# Mutating a minibinder against an archaeal ArsR-type protein

The target is an HTH arsR-type domain-containing protein from a Candidatus Bathyarchaeota archaeon.

Target sequence: MQQNDLSSNSKLYDMLSERIFSALSSKTRLEILRILSAKPGSVIQILDELKKRDYGIKYRESVYRALEKLVAAGLVEKYYDKEERGIKYRLVKTKLEIDFQTGRIS

Starting minibinder sequence: SLEELALILGFYYQLYRLLLSAGGSYSNMTDKQKELYDKGNSAFDRFQKGEISEDEFNEELFEIEDEIDAL

Every structure here is computed, and every change in binding is a prediction rather than a measurement.

## Design 1: aspartate 55 to asparagine

Changing aspartate 55 to asparagine, in the binder's third helix, is predicted to be advantageous. The aspartate forms a salt bridge with target Lys27, and the asparagine hydrogen-bonds to the same lysine. A neutral amide may be enough because the binder's neighbouring Glu54 already offers Lys27 a negative charge, and it may also ease repulsion within this acidic helix. This design becomes the incumbent, the best so far and the base for further mutations.

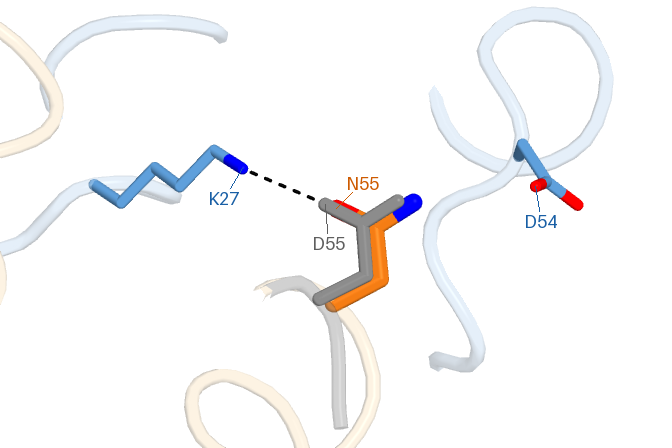
Aspartate 55 to asparagine, with the old side chain in gray, the new one in orange, and target Lys27 and Asp54 in blue. In every panel, a dashed line is a polar contact in that particular model; some don't hold up in repeat predictions, and the text doesn't count them.

## Design 2: glutamate 3 to aspartate, tyrosine 13 to isoleucine

Two mutations in the first helix, glutamate 3 to aspartate and tyrosine 13 to isoleucine, give a predicted gain. The shorter Asp3 still rests against target Lys27 and pairs with target Arg34, although it sits near the like charge of target Glu31. Where Tyr13 touches the target's Phe21 and Ser22, Ile13 keeps only Phe21, a natural partner for a nonpolar side chain.

Elsewhere, binder Ala6 gains contact with target Ser26, and binder Glu54 trades its salt bridge to target Lys27 for simple packing. Neither mutation can be credited alone, and both carry forward.

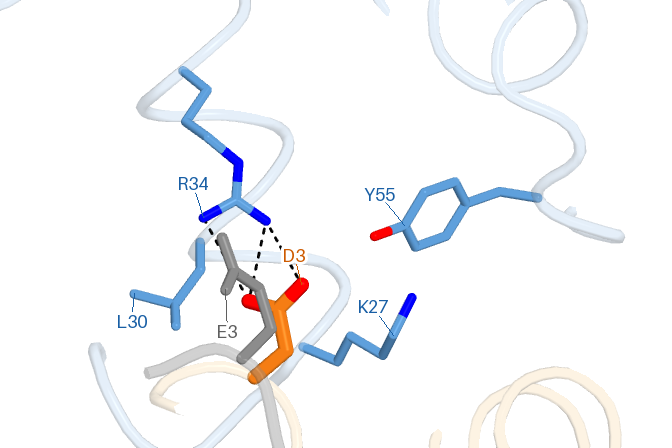
Glutamate 3 to aspartate, with target Lys27, Leu30, Arg34 and Tyr55.

## Design 3: glycine 10 to glutamine, glutamate 59 to leucine

Mutating glycine 10 to glutamine in the first helix and glutamate 59 to leucine in the third is predicted to be advantageous. Gly10 hardly reaches target Ser25, whereas Gln10 lies against both Ser25 and Ser26. Leu59 meets target Gly56 as the glutamate does, and binder Glu54 recovers its salt bridge with target Lys27.

Glutamine plausibly fills a gap beside the target's loop, and it favors a helix more than glycine does. Leucine removes a charge that has no salt-bridge partner on the target. Either could matter, and both join the incumbent.

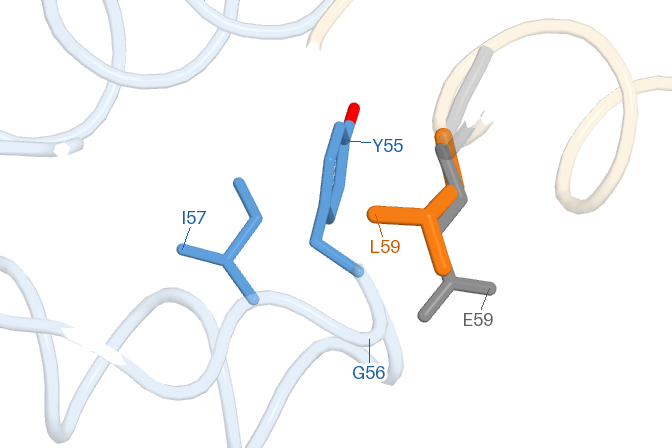
Glutamate 59 to leucine, beside target Tyr55, Gly56 and Ile57.

## Design 4: alanine 6 to histidine, asparagine 58 to isoleucine

Alanine 6 to histidine, together with asparagine 58 to isoleucine, brings a large predicted loss. The binder can no longer be placed reliably on the target, so only the old contacts offer clues. In the first helix, Ala6 nestles among target Ser25, Ser26 and Leu30, where a ring may not fit. In the third, Asn58 touches target Lys27 and makes a hydrogen bond to target Thr28 that an isoleucine side chain cannot supply. The incumbent stays.

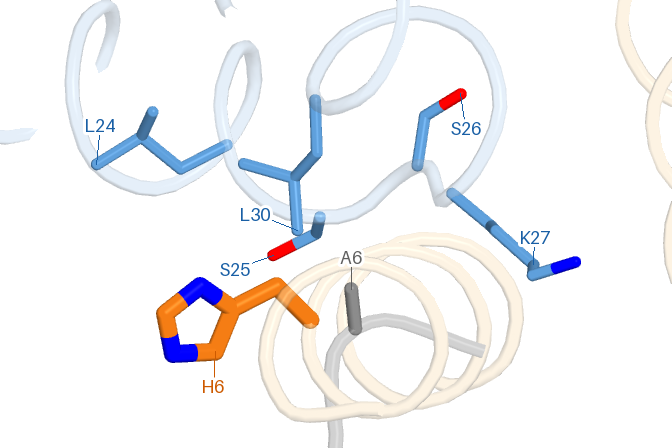
Alanine 6 to histidine, overlaid on the incumbent's pose, with target Leu24, Ser25, Ser26, Lys27 and Leu30.

## Design 5: leucine 59 to serine, aspartate 66 to glutamate

In the third helix, leucine 59 to serine and aspartate 66 to glutamate are predicted to be tolerated, leaving binding about the same. Ser59 only grazes target Gly56. The longer Glu66 keeps the salt bridge to target Arg65 and also reaches target Ser62, with packing and a hydrogen bond. Target Lys27 gains a salt bridge from binder Asp3 but loses its hydrogen bond to binder Asn55. These changes may cancel, or each may matter little. Neither mutation is kept.

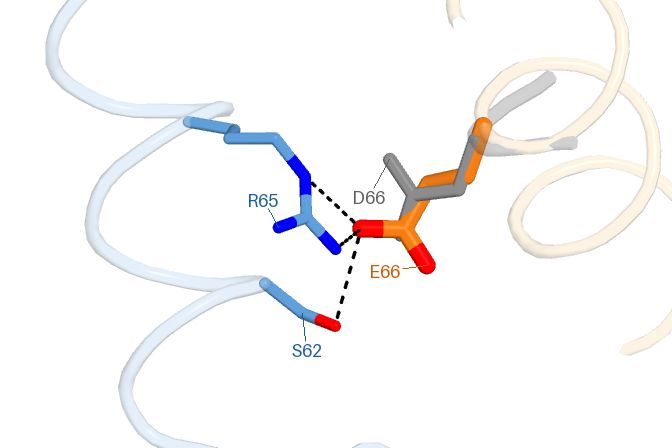
Aspartate 66 to glutamate, with target Ser62 and Arg65.

## Design 6: asparagine 55 to histidine

On its own, asparagine 55 to histidine is predicted to be damaging. His55 gives up the hydrogen bond to target Lys27, bonding instead to the backbone of target Asp54 and leaning on that residue and target Tyr55. Binder Leu59 also loses touch with target Gly56. The new contacts apparently do not repay the lost ones, and Asn55 remains.

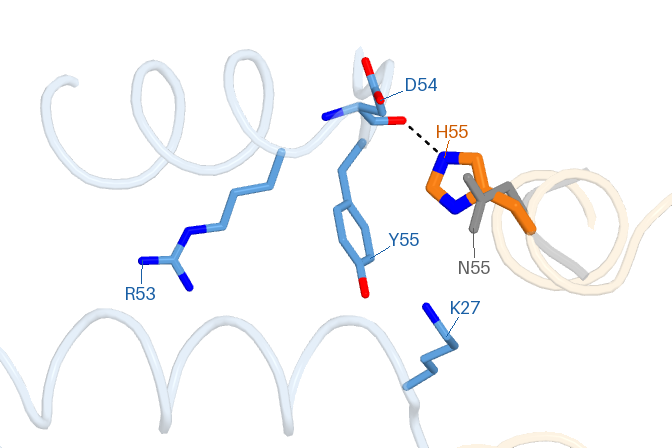
Asparagine 55 to histidine, among target Lys27, Arg53, Asp54 and Tyr55.

## Design 7: phenylalanine 62 to serine

Changing phenylalanine 62 to serine, in the third helix, gives a predicted loss. The binder's ring spans a patch formed by the target's Thr28, Ile57, Ser62 and Ala66, while the small polar replacement scarcely reaches Thr28. Uncovering this partly nonpolar surface is the likely cost, and a new hydrogen bond from binder Asn55 to the backbone of target Asp54 does not make up for it. The incumbent keeps Phe62.

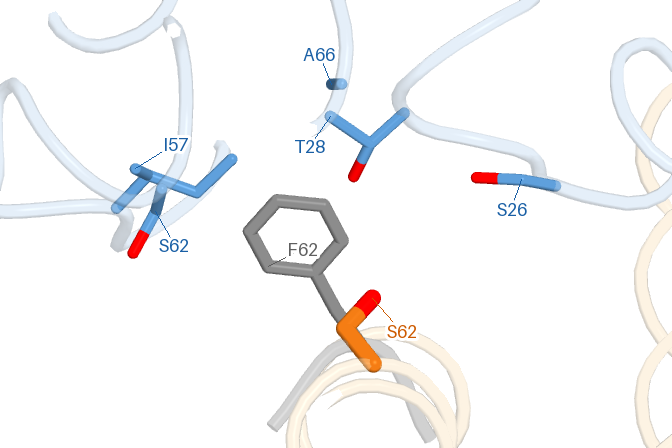
Phenylalanine 62 to serine, facing the target's Ser26, Thr28, Ile57, Ser62 and Ala66.

## Design 8: aspartate 3 to phenylalanine, alanine 6 to histidine

The combination of aspartate 3 to phenylalanine and alanine 6 to histidine is predicted to be severely damaging, and is dropped. No dependable model of the complex emerges. Phenylalanine cannot preserve the salt bridge from Asp3 to target Arg34, and histidine again puts bulk into the snug site of Ala6. Since design 4 shares His6, crowding is a reasonable suspicion, but neither design isolates it.

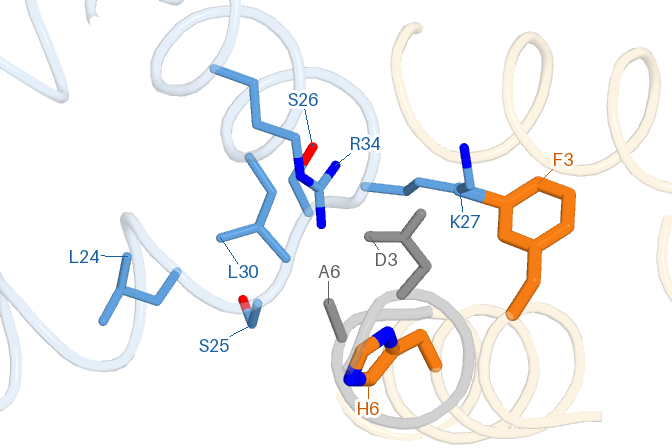
Alanine 6 to histidine and aspartate 3 to phenylalanine, with target Leu24, Ser25, Ser26, Lys27, Leu30 and Arg34.

## Design 9: leucine 59 to phenylalanine, phenylalanine 62 to leucine

Leucine 59 to phenylalanine and phenylalanine 62 to leucine exchange two side chains, for a predicted loss. Phe59 makes only glancing contact with target Gly56. Leu62 holds on to target Thr28 but misses the target's Ile57, Ser62 and Ala66, suggesting that this patch needs reach as well as hydrophobicity. Binder Glu65 also slips from a salt bridge to plain contact with target Lys69, while binder Asp66 adds packing against target Arg65. The exchange is not adopted.

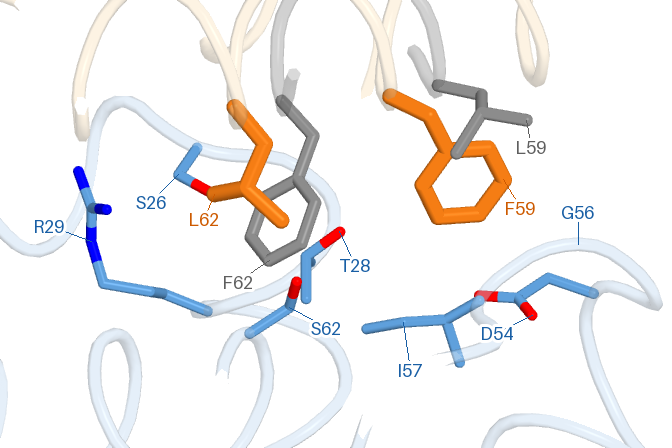
Phenylalanine 62 to leucine and leucine 59 to phenylalanine, with target Ser26, Thr28, Arg29, Asp54, Gly56, Ile57 and Ser62.

## Design 10: asparagine 58 to glutamate

The single mutation of asparagine 58 to glutamate produces a large predicted loss. Locally it looks attractive: Glu58 hydrogen-bonds to the target's Ser26 and Thr28 and to the backbone of Lys27 and Thr28, and forms a salt bridge with Lys27. Binder Asp3 and Asn55 also gain contacts along the target loop from Asp54 to Gly56.

However, binder Leu9 and Ile13 both leave target Phe21, and binder Glu54 loses its salt bridge to target Lys27. The longer, charged side chain may shift the whole binder, buying polar contacts at the expense of nonpolar packing. Asn58 stays.

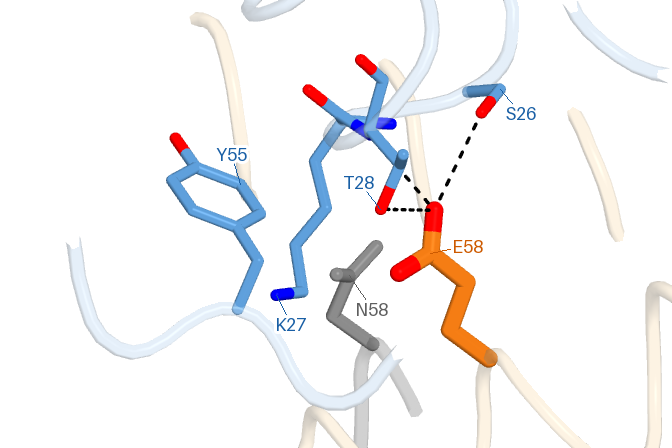
Asparagine 58 to glutamate, with target Ser26, Lys27, Thr28 and Tyr55.

## Design 11: glutamate 54 to asparagine, aspartate 69 to threonine

At opposite ends of the third helix, glutamate 54 to asparagine and aspartate 69 to threonine are together predicted to be strongly damaging. Each turns a salt bridge into a hydrogen bond, Asn54 with target Lys27 and Thr69 with target Lys69. Binder Leu9 and Ile13 again lose target Phe21. The charges may help set the binder's orientation, though their separate roles are unresolved. The incumbent retains both acids.

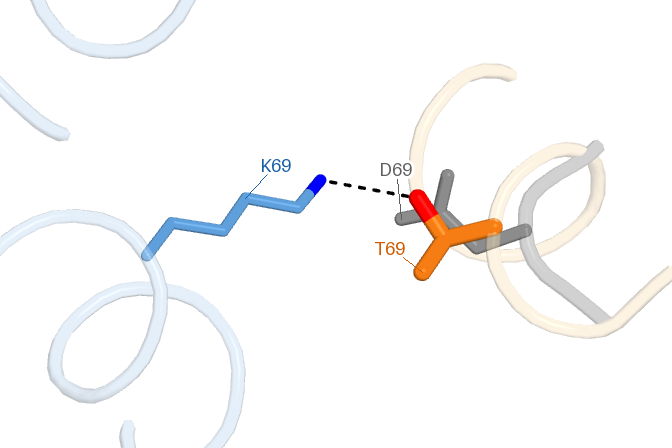
Aspartate 69 to threonine, next to target Lys69.

## Design 12: phenylalanine 62 to glutamate

Mutating phenylalanine 62 to glutamate is predicted to be damaging. Glu62 touches target Thr28 and hydrogen-bonds to target Ser26, and binder Asp66 gains a salt bridge with target Lys69. Yet the ring's contacts with the target's Ile57, Ser62 and Ala66 disappear. As with serine, lost coverage is the likely explanation, and the mutation is discarded.

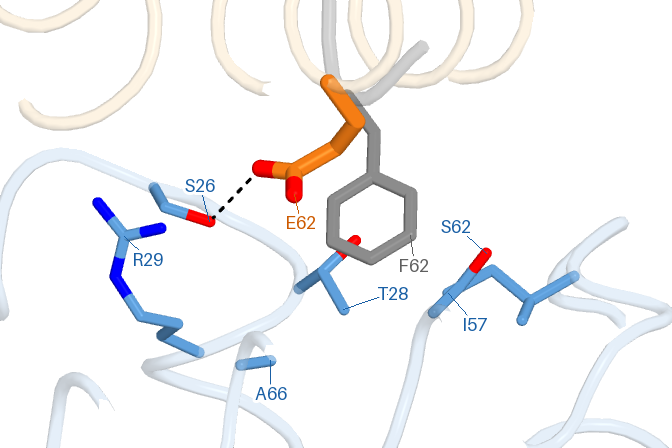
Phenylalanine 62 to glutamate, with target Ser26, Thr28, Arg29, Ile57, Ser62 and Ala66.

## Design 13: asparagine 41 to isoleucine, phenylalanine 62 to glutamate

Pairing asparagine 41 to isoleucine with phenylalanine 62 to glutamate yields a predicted loss. Position 41, in the binder's second helix, has no consistent contact with the target as either residue. Glu62 behaves as in design 12, and although binder Leu59 now reaches target Ile57 and binder Asp66 adds contacts with target Arg65 and Lys69, these do not seem to replace the ring. The incumbent is unchanged.

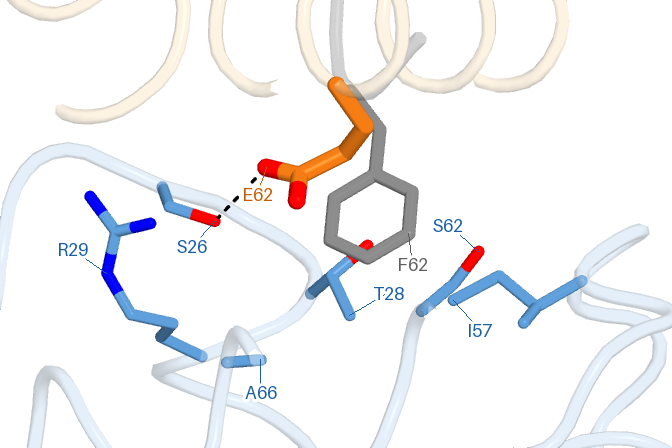
Phenylalanine 62 to glutamate in the double mutant, with target Ser26, Thr28, Arg29, Ile57, Ser62 and Ala66.

## Design 14: aspartate 3 to glutamate, phenylalanine 62 to tyrosine

Aspartate 3 to glutamate and phenylalanine 62 to tyrosine cause a large predicted loss, and neither is kept. Glu3, the starting residue, maintains the contacts with target Lys27 and Arg34 and avoids target Glu31. Tyr62 covers the same patch as phenylalanine and adds a hydrogen bond to the backbone of target Ser62. The contacts do not explain this result. Burying a hydroxyl could be costly, but the tyrosine is not tested alone.

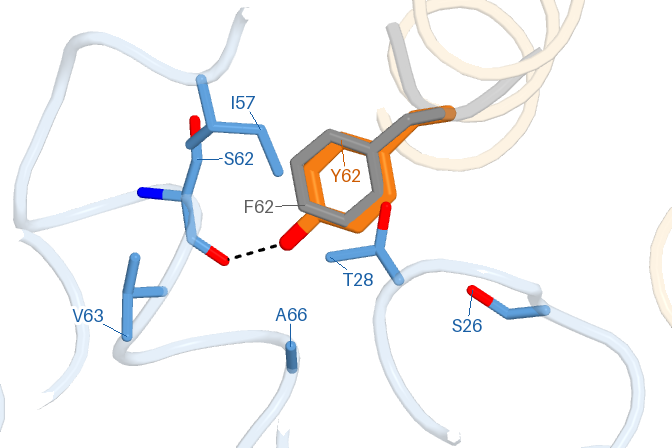
Phenylalanine 62 to tyrosine, with target Ser26, Thr28, Ile57, Ser62, Val63 and Ala66.

## Design 15: alanine 6 to tyrosine, glutamate 54 to histidine

Changing alanine 6 to tyrosine and glutamate 54 to histidine is predicted to be highly damaging, and leaves the binder's placement uncertain. Tyrosine is probably too large for the space beside target Ser25, Ser26 and Leu30, while histidine removes a negative charge that pairs with target Lys27. Either could be responsible, and the incumbent stands.

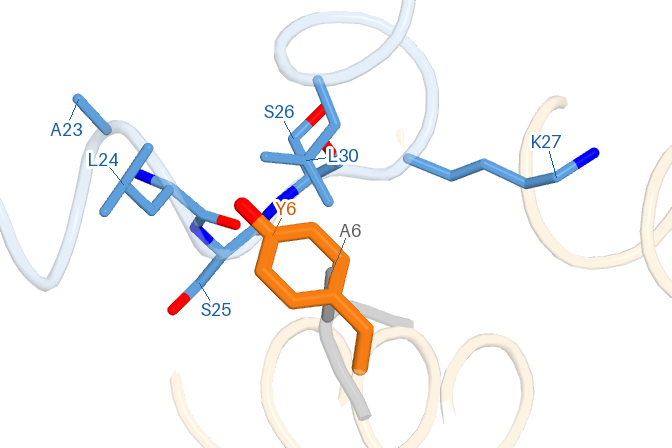
Alanine 6 to tyrosine, overlaid on the incumbent's pose, with target Ala23, Leu24, Ser25, Ser26, Lys27 and Leu30.

## Design 16: isoleucine 13 to tryptophan, aspartate 66 to lysine

With isoleucine 13 to tryptophan and aspartate 66 to lysine, the result is a large predicted loss and no trustworthy arrangement of the complex. Lys66 would put a positive charge where Asp66 pairs with target Arg65. Trp13 might crowd target Phe21, although the starting design does accommodate a tyrosine there. The two effects cannot be separated, and neither mutation carries forward.

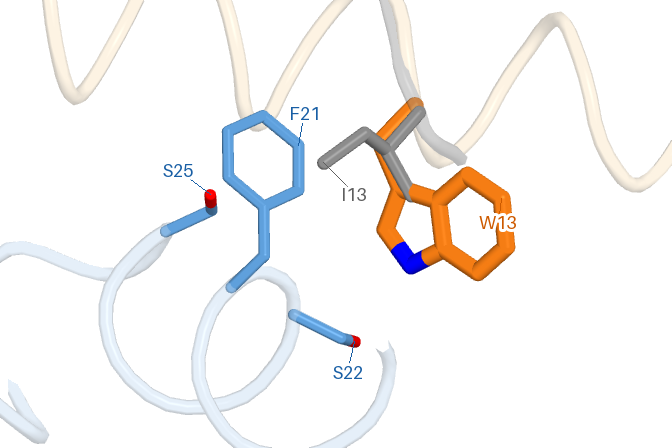
Isoleucine 13 to tryptophan, overlaid on the incumbent's pose, with target Phe21, Ser22 and Ser25.

## The final design and what the target wants

Design 3 is the best overall, with a confidently modelled interface and a large predicted gain over the start. It carries Asp3, Gln10, Ile13, Asn55 and Leu59.

Final sequence: SLDELALILQFYIQLYRLLLSAGGSYSNMTDKQKELYDKGNSAFDRFQKGEISENEFNLELFEIEDEIDAL

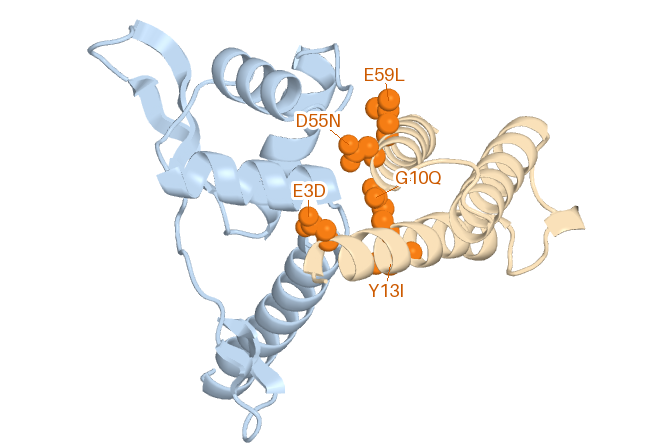
The final complex, with the target in pale blue, the binder in pale orange, and side chains that differ from the start as orange spheres.

The predictions favor a binder that engages through its first and third helices. On the first, they favor a small Ala6 against target Ser25, Ser26 and Leu30, with Gln10 alongside those serines. Nonpolar Leu9 and Ile13 cover target Phe21, and an acid at binder position 3 pairs with target Arg34.

On the third helix, they favor compact, neutral amides at positions 55 and 58, hydrogen-bonding to target Lys27 and Thr28, and a phenylalanine at 62 across the target's Thr28, Ile57, Ser62 and Ala66. These preferences have the most direct support, since each position is tested by a single mutation. Around them, binder acids meet the target's basic residues: Glu54 with Lys27, Glu65 with Arg29 and Lys69, Asp66 with Arg65, and Asp69 with Lys69. Binder positions 59 and 66 show some latitude, accepting serine and glutamate together.

The predictions argue against replacing binder Phe62 with a small or charged residue, and against histidine at 55 or glutamate at 58. Paired mutations also warn against bulk at position 6 and against neutralizing or reversing the acids at 54, 66 and 69. Extra hydrogen bonds appear to be a poor trade when they cost the binder its packing against target Phe21 or the patch around target Ile57.